The target was a DUF2383 domain-containing protein from Bacillota, possibly a single domain of a larger chain. Its binding site was mostly helical, with an adjoining loop, and mixed nonpolar, polar and charged side chains.

Target sequence: MNSNIEFLDYIYQNAEMGKSTISELINIVKDEPYRKNLESQLKEYNEIFNITNNKIKDTQESSKGIGTLTKITSYIMINIKTLTNKTPSHISEMLIQGSTMGIIDITKRLKQYKDATQDIKDIANRLLKFEQQNVEEMKKFL

The starting design was a helical minibinder of 65 residues: SEEEVLRRFEEIKPFLREYKRKLRERRGPSASDEAVFSAIRFALRWPGIFSDFTDEQIDRLVEKV

This is the structural model for those sequences.
Amino acid sequence: MNSNIEFLDYIYQNAEMGKSTISELINIVKDEPYRKNLESQLKEYNEIFNITNNKIKDTQESSKGIGTLTKITSYIMINIKTLTNKTPSHISEMLIQGSTMGIIDITKRLKQYKDATQDIKDIANRLLKFEQQNVEEMKKFL
Amino acid sequence: SEEEVLRRFEEIKPFLREYKRKLRERRGPSASDEAVFSAIRFALRWPGIFSDFTDEQIDRLVEKV
């Protein structure tokens, strides 16, 4: 079993779904301080996504990514575009839920993949701390 | 509605099956079924897709993938 690849796949999935969610929300929110917070989140999700994607490519000599999540991200975009309640309070509830899922998932994977290399664990811990910060920031807008 | 959510699931099921297949190819023949199952469950639990379903309902959808 390749703990490194399995762990990278979880990190990639978390980052891709977060990136897609935030990218779409920025387009629909009007409150400038709130949008600025989302832009900061997007920047970090992008960085983690890119680092993780590059690590996957280095670990696998294949040019095949995990691009099969594209259809799922399309459904994320549709659900966000059709939101009836676009207030910062409601959006923050959604984001807290998503960040909490990420916190739980990454925390479990850190224990499950103790044998993974330290560089992968560092990416996971970066994402974990980022998700924890996001929950605290989003609570301010509830 | 449950009907619309199940319809969306049928639309994405082929893509989830391809994702599952690709995960197994990347991880090799000894890849744990639990790890593949968990990755599919996380994708289905993401807010804005199937947020109204219980964990048991999501697990049943994962079993169909």
């Amino acid at each position: 079993m390749n703990s490194n690849i399995e762990f990278l796949d979880y990190i990639y999935q978390n980052a891709e779904m977060g990136k897609s969610t935030i990218s779409e929300l920025i387009n629909i929110v009007k409150d400038e301080p709130y949008r600025k917070n989302l832009e900061s989140q997007l920047k970090e999700y992008n960085e983690i996504f890119n680092i993780t994607n590059n690590k996957i490519k280095d670990t696998q000599e294949s040019s095949k990514g995990i691009g099969t999540l594209t259809k799922i991200t399309s459904y994320i975009m549709i659900n966000i575009k059709t939101l009836t309640n676009k207030t910062p309070s409601h959006i923050s509830e959604m984001l807290i839920q998503g960040s909490t899922m990420g916190i739980i998932d990454i925390t479990k994977r850190l224990k499950q993949y103790k044998d993974a290399t330290q560089d992968i664990k560092d990416i996971a811990n970066r994402l974990l701390k980022f998700e924890q910060q996001n929950v605290e920031e989003m609570k301010k807008f509830l | 509605s449950e009907e619309e959510v199940l319809r969306r699931f049928e639309e994405i099921k082929p893509f989830l099956r391809e994702y599952k297949r690709k995960l197994r190819e990347r991880r090799g023949p000894s890849a744990s079924d639990e790890a593949v199952f968990s990755a599919i469950r996380f994708a289905l639990r993401w807010p804005g897709i199937f947020s109204d379903f219980t964990d048991e309902q999501i697990d049943r959808l994962v079993e169909k993938v």

All structures and outcomes here were predicted by computer, and none was tested in the laboratory. Each variant was compared with the parent sequence, meaning the best design up to that point. Mutations were always in the binder, and the residues they contacted belonged to the target.

The first variant, Arg26 to Tyr with Ala35 to Val, left predicted binding about the same. Position 26 traded a salt bridge with target Asp9 for packing against Ile56 and more of the loop, while Val35 lay against Glu6, Asp9 and Tyr10. The binder shifted, and gains and losses may have cancelled. The parent sequence stayed.

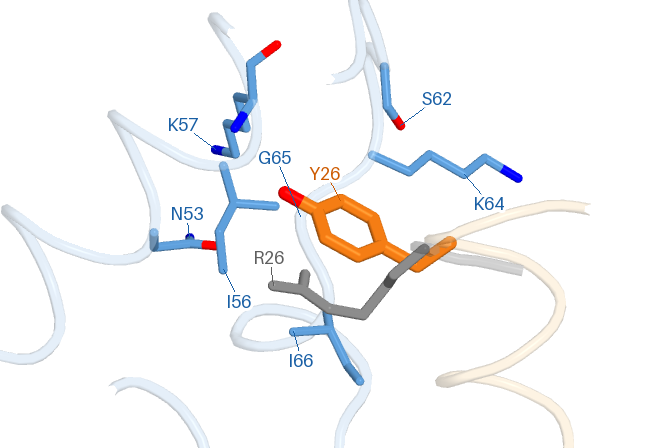
Arg26 to Tyr near target Ile56, Lys64 and Ile66, with the old side chain gray, the new one orange and target residues blue. Dashes in these pictures mark polar contacts in a single prediction; the description keeps to bonds found in a majority of the models.

Phe15 to Leu with Ala39 to Leu was predicted to strengthen binding. In the first helix, Leu15 kept the contact with target Lys71 and added Ile72. In the second, Leu39 packed against Gln13, replacing alanine's backbone hydrogen bond there and its contact with Tyr10. Better nonpolar fit at either position could explain the gain, and both leucines were carried forward.

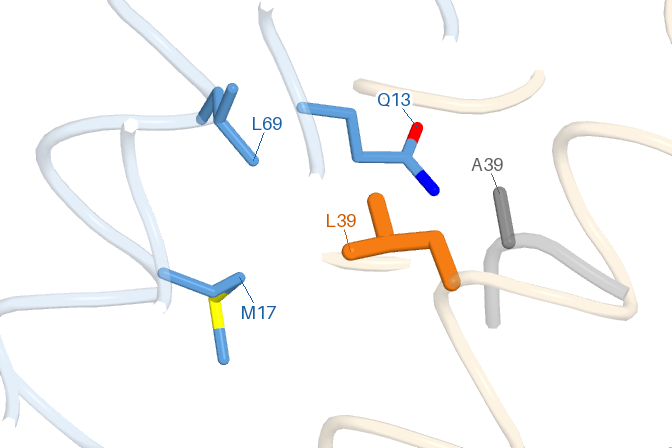
Ala39 to Leu beside target Gln13, Met17 and Leu69.

Phe42 to Leu, on its own, gave a predicted loss and was dropped. The ring had rested on target Met17, and the smaller leucine may have filled that space less well, but the variant could not be placed reliably enough to tell.

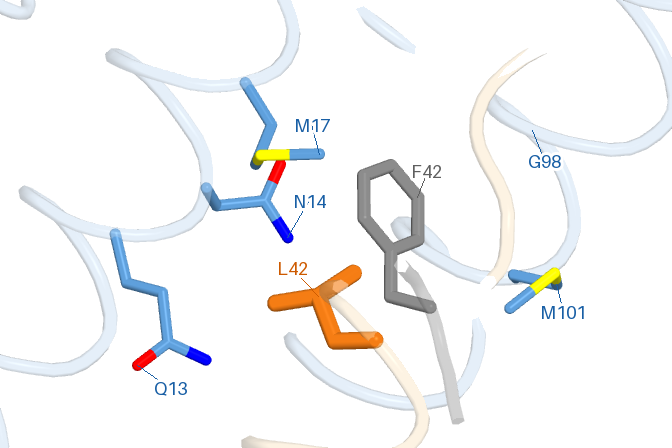
Phe42 to Leu, overlaid on the earlier pose near target Asn14, Met17 and Met101.

With Ile12 to Tyr and Leu39 to Lys, predicted affinity was much lower. Ile12 had touched target Tyr75, and Leu39 had touched Gln13. No dependable arrangement emerged, so crowding by tyrosine and burial of lysine's charge remained conjectures.

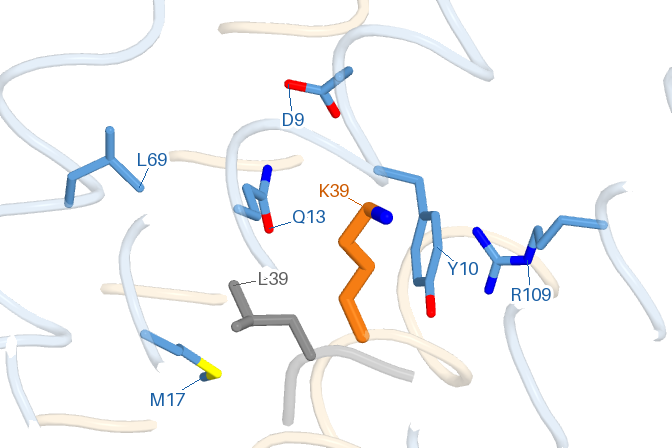
Leu39 to Lys among target Asp9, Tyr10, Gln13 and Met17.

Lys22 to Glu with Pro47 to Met made the modelled interaction stronger. Lys22 had only grazed target Thr68, whereas Glu22 hydrogen-bonded to it and packed against Gly65. Proline had made little contact, but methionine's long, flexible side chain reached Tyr75 and Ile76. Either could have helped, and both entered the parent sequence.

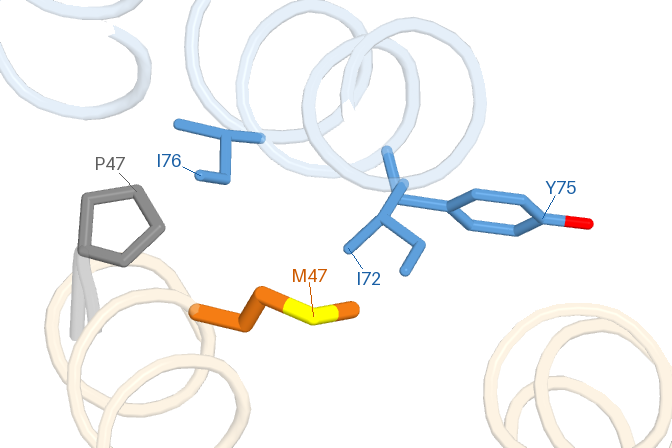
Pro47 to Met beside target Ile72, Tyr75 and Ile76.

Arg45 to Lys with Phe50 to Tyr was predicted to weaken binding. Lys45 still met target Met101. Phe50, in a binder loop, had nestled among target Thr21, Ile76, Ile80 and Met94, but tyrosine touched Thr84 instead and the binder moved. That largely nonpolar patch may have been a poor home for a hydroxyl group.

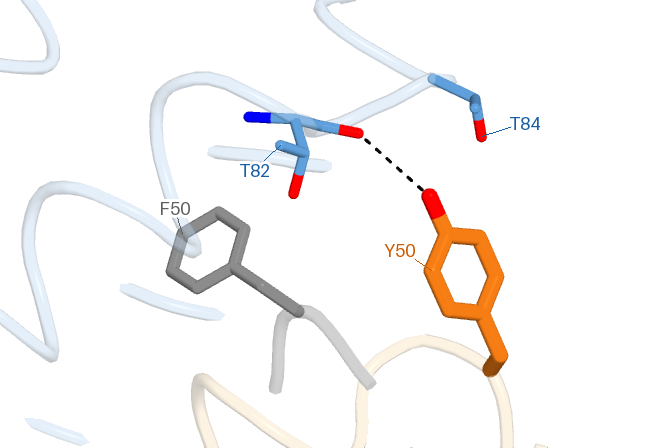
Phe50 to Tyr near target Thr82 and Thr84.

Tyr19 to Trp produced a predicted gain and was kept. Tryptophan preserved the hydrogen bond to target Gln13 and the packing with Thr68, Leu69 and Ile72, and it reached Met17 as the binder settled differently. The larger ring probably covered more nonpolar surface while still offering a hydrogen-bond donor.

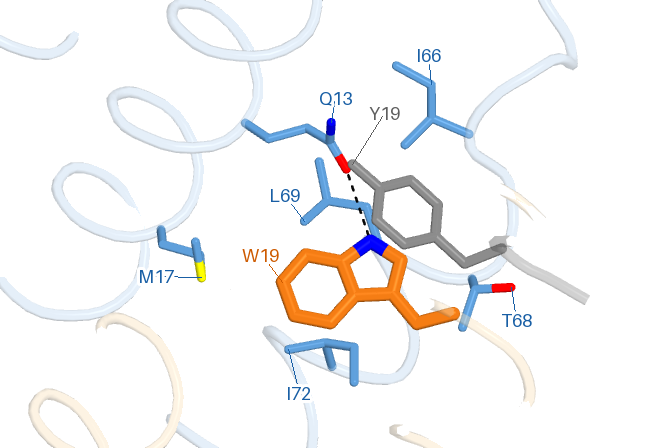
Tyr19 to Trp among target Gln13, Met17, Leu69 and Ile72.

Ile12 to Val with Leu39 to Asn lowered predicted affinity. Val12 stayed against target Tyr75. Asn39 formed hydrogen bonds to Gln13 but gave up leucine's packing with Tyr10, Gln13 and Met17. Polar groups must shed water to bond at an interface, so the new bonds may not have repaid the lost packing.

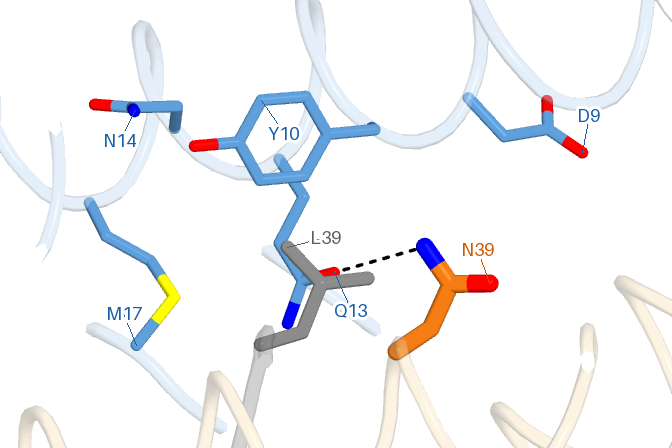
Leu39 to Asn near target Tyr10, Gln13 and Met17.

Ser32 to Asn, Phe42 to Tyr and Met47 to Leu together brought a large predicted loss. Position 32 remained peripheral, and Tyr42 kept phenylalanine's partners, while Leu47 held target Tyr75 but lost Ile76 and Asn79. Leucine's shorter reach or an awkwardly buried tyrosine hydroxyl might have been responsible.

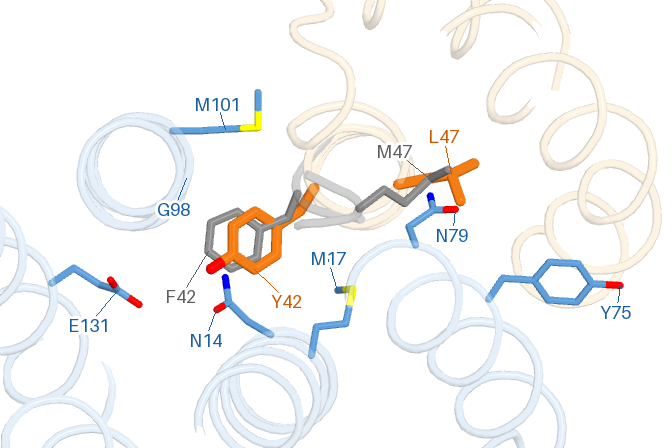
Phe42 to Tyr and Met47 to Leu with target Asn14, Met17, Tyr75 and Met101.

After Arg26 to Glu, Arg27 to Tyr and Leu39 to Gln, the modelled interaction became much weaker. Arg26 had formed a salt bridge with target Asp9, and glutamate put a negative charge beside it instead. Tyr27 extended its position's packing from Glu6 to Ile5 and Asp9, while Gln39 exchanged leucine's packing for a backbone hydrogen bond to Gln13. Repulsion and lost nonpolar contact plausibly both contributed.

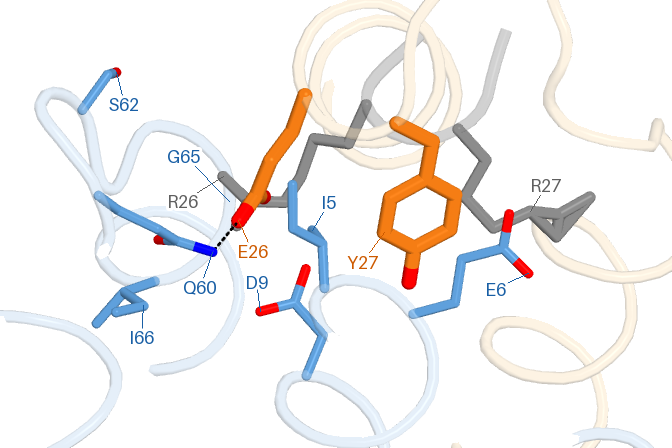
Arg26 to Glu and Arg27 to Tyr near target Ile5, Glu6, Asp9 and Ile66.

Leu15 to Glu with Arg27 to Leu was predicted to weaken binding. Leu15 had covered target Thr68, Lys71 and Ile72, but glutamate retained only Lys71, and binder Glu18 lost its salt bridge to that lysine. Leu27 touched Glu6 as arginine had, which made position 15 the likelier, though unproven, cause.

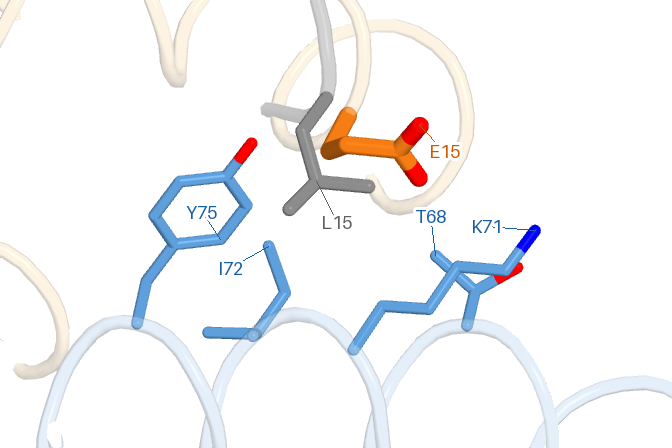
Leu15 to Glu beside target Thr68, Lys71 and Ile72.

Combining Leu15 to Phe, Arg41 to Tyr and Trp46 to Asn sharply lowered predicted affinity. The mutations removed Arg41's salt bridge to target Asp105 and the broad Trp46 ring that had spanned Met17, Thr21, Ile76, Leu95 and Gly98. They also enlarged the side chain facing Lys71. Losing tryptophan was a reasonable suspect, but the complex was too uncertain to assign new contacts.

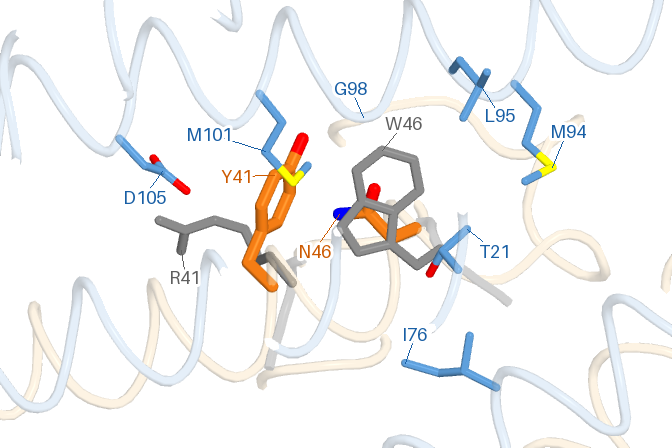
Trp46 to Asn and Arg41 to Tyr, overlaid on the earlier pose near target Thr21, Ile76, Met101 and Asp105.

Ala35 to Phe with Arg45 to Lys gave a predicted loss. Phe35 packed against target Glu6, Asp9 and Tyr10, where alanine had made little contact, and Lys45 kept Met101 but lost Gln97. Farther away, binder Arg8 lost hydrogen bonds to target Tyr75 and Thr82. The added local packing apparently failed to offset such losses.

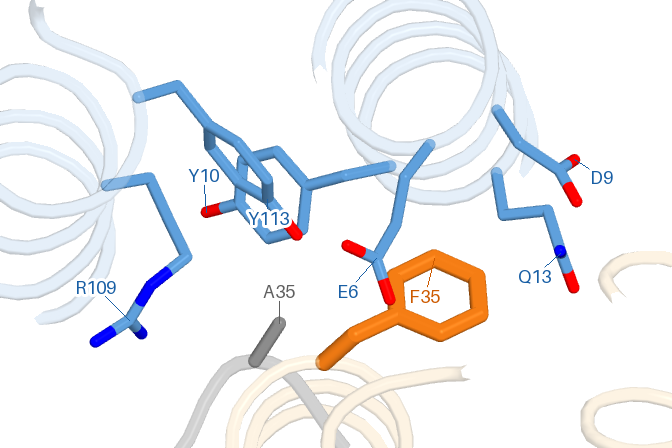
Ala35 to Phe near target Glu6, Asp9 and Tyr10.

Trp19 to Phe with Leu39 to Ala was predicted to weaken binding greatly. Phe19 still packed against the target, but it could not hydrogen-bond to Gln13 and no longer reached Met17 or Leu69. Ala39 merely brushed Gln13. Shrinking both side chains probably left their shared region underfilled.

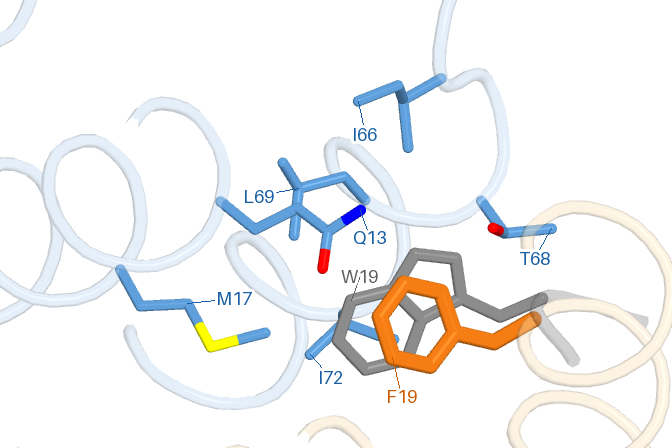
Trp19 to Phe among target Gln13, Met17, Ile66 and Ile72.

With Trp19 to Arg, Glu22 to Gln and Phe42 to Leu, predicted affinity was higher, and all three were carried forward. Arg19 kept the hydrogen bond to target Gln13 and the packing with Leu69 and Ile72, and added hydrogen bonds to the backbone of Ile66 and Gly67. Arginine's long chain and multiple donors seemed well suited to that loop. Gln22 lost glutamate's hydrogen bonds to the loop. As the binder shifted, position 42 kept Asn14 but exchanged Met17, Met101 and Gly102 for Tyr10 and Gln13. Leu42 alone had earlier been a predicted loss, so either its new surroundings suited it or the other mutations outweighed its cost.

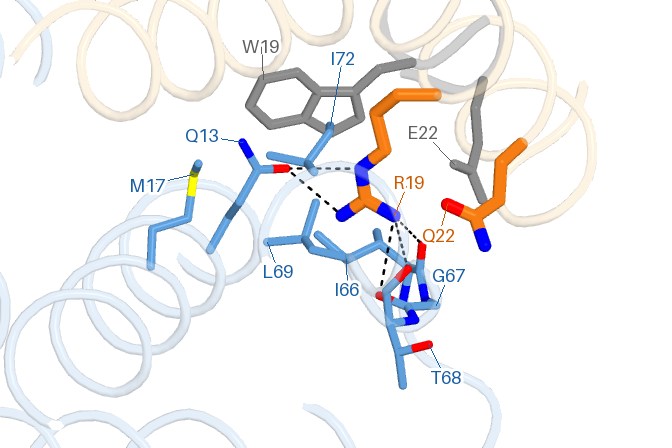
Trp19 to Arg and Glu22 to Gln with target Gln13, Ile66, Gly67 and Thr68.

Arg27 to Leu with Phe50 to Pro weakened the modelled interaction. Leu27 packed against target Glu6 and Asp9 but could not keep arginine's salt bridge to Asp9. Pro50 touched Met101 instead of the patch formed by Thr21, Leu25, Ile80, Leu83 and Met94. Either loss could have mattered.

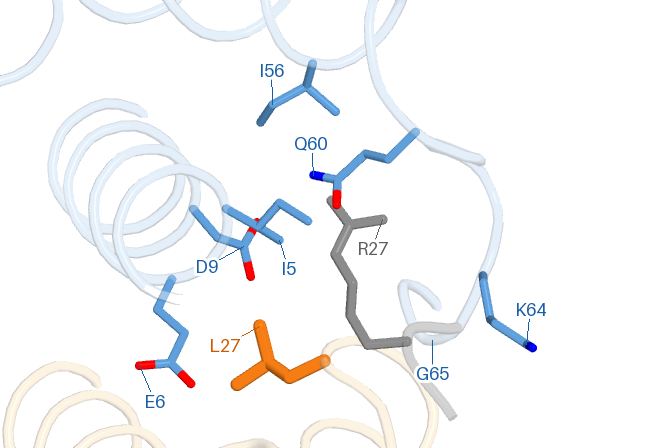
Arg27 to Leu near target Ile5, Glu6 and Asp9.

The best design therefore differed from the start by carrying Leu15, Arg19, Gln22, Leu39, Leu42 and Met47. Its interface was modelled with confidence, and its predicted binding was far stronger than that of the starting design.

Final sequence: SEEEVLRRFEEIKPLLRERKRQLRERRGPSASDEAVFSLIRLALRWMGIFSDFTDEQIDRLVEKV

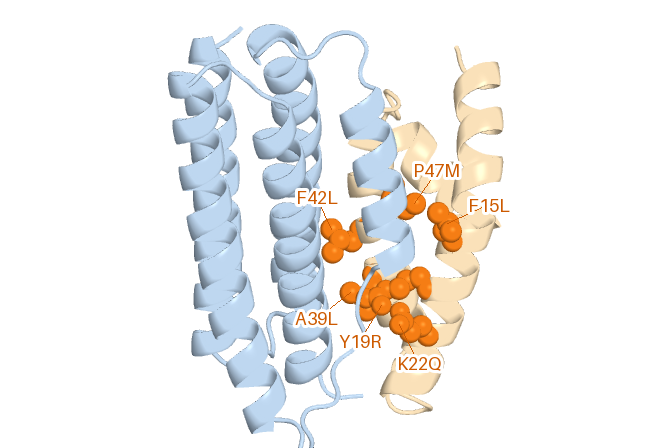
The whole final complex, with the target pale blue, the binder pale orange and side chains that differ from the start as orange spheres.

Against this target, the predictions favored a nonpolar core supported by well-placed polar groups. On the binder's first helix, that meant leucine at 15 against target Lys71 and Tyr75, and a long side chain at 19 able both to pack and to donate hydrogen bonds to target Gln13 and, ideally, the loop backbone. Arginines at 26 and 27 suited the region around target Asp9. On the second helix and the following loop, the favored binder residues were Leu39 against target Tyr10 and Gln13, Trp46 over Met17 and Thr21, Met47 reaching Tyr75 and Ile76, and Phe50 in the patch around Ile80 and Met94. Position 42 took phenylalanine or leucine, depending on the rest of the design.

The predictions disfavored variants with a polar or small replacement for Leu39, an acid at 15 or 26, lysine at 45, or substitutions for Trp46, Met47 or Phe50. Because those mutations were tested in combinations, each is a caution rather than a separately established rule.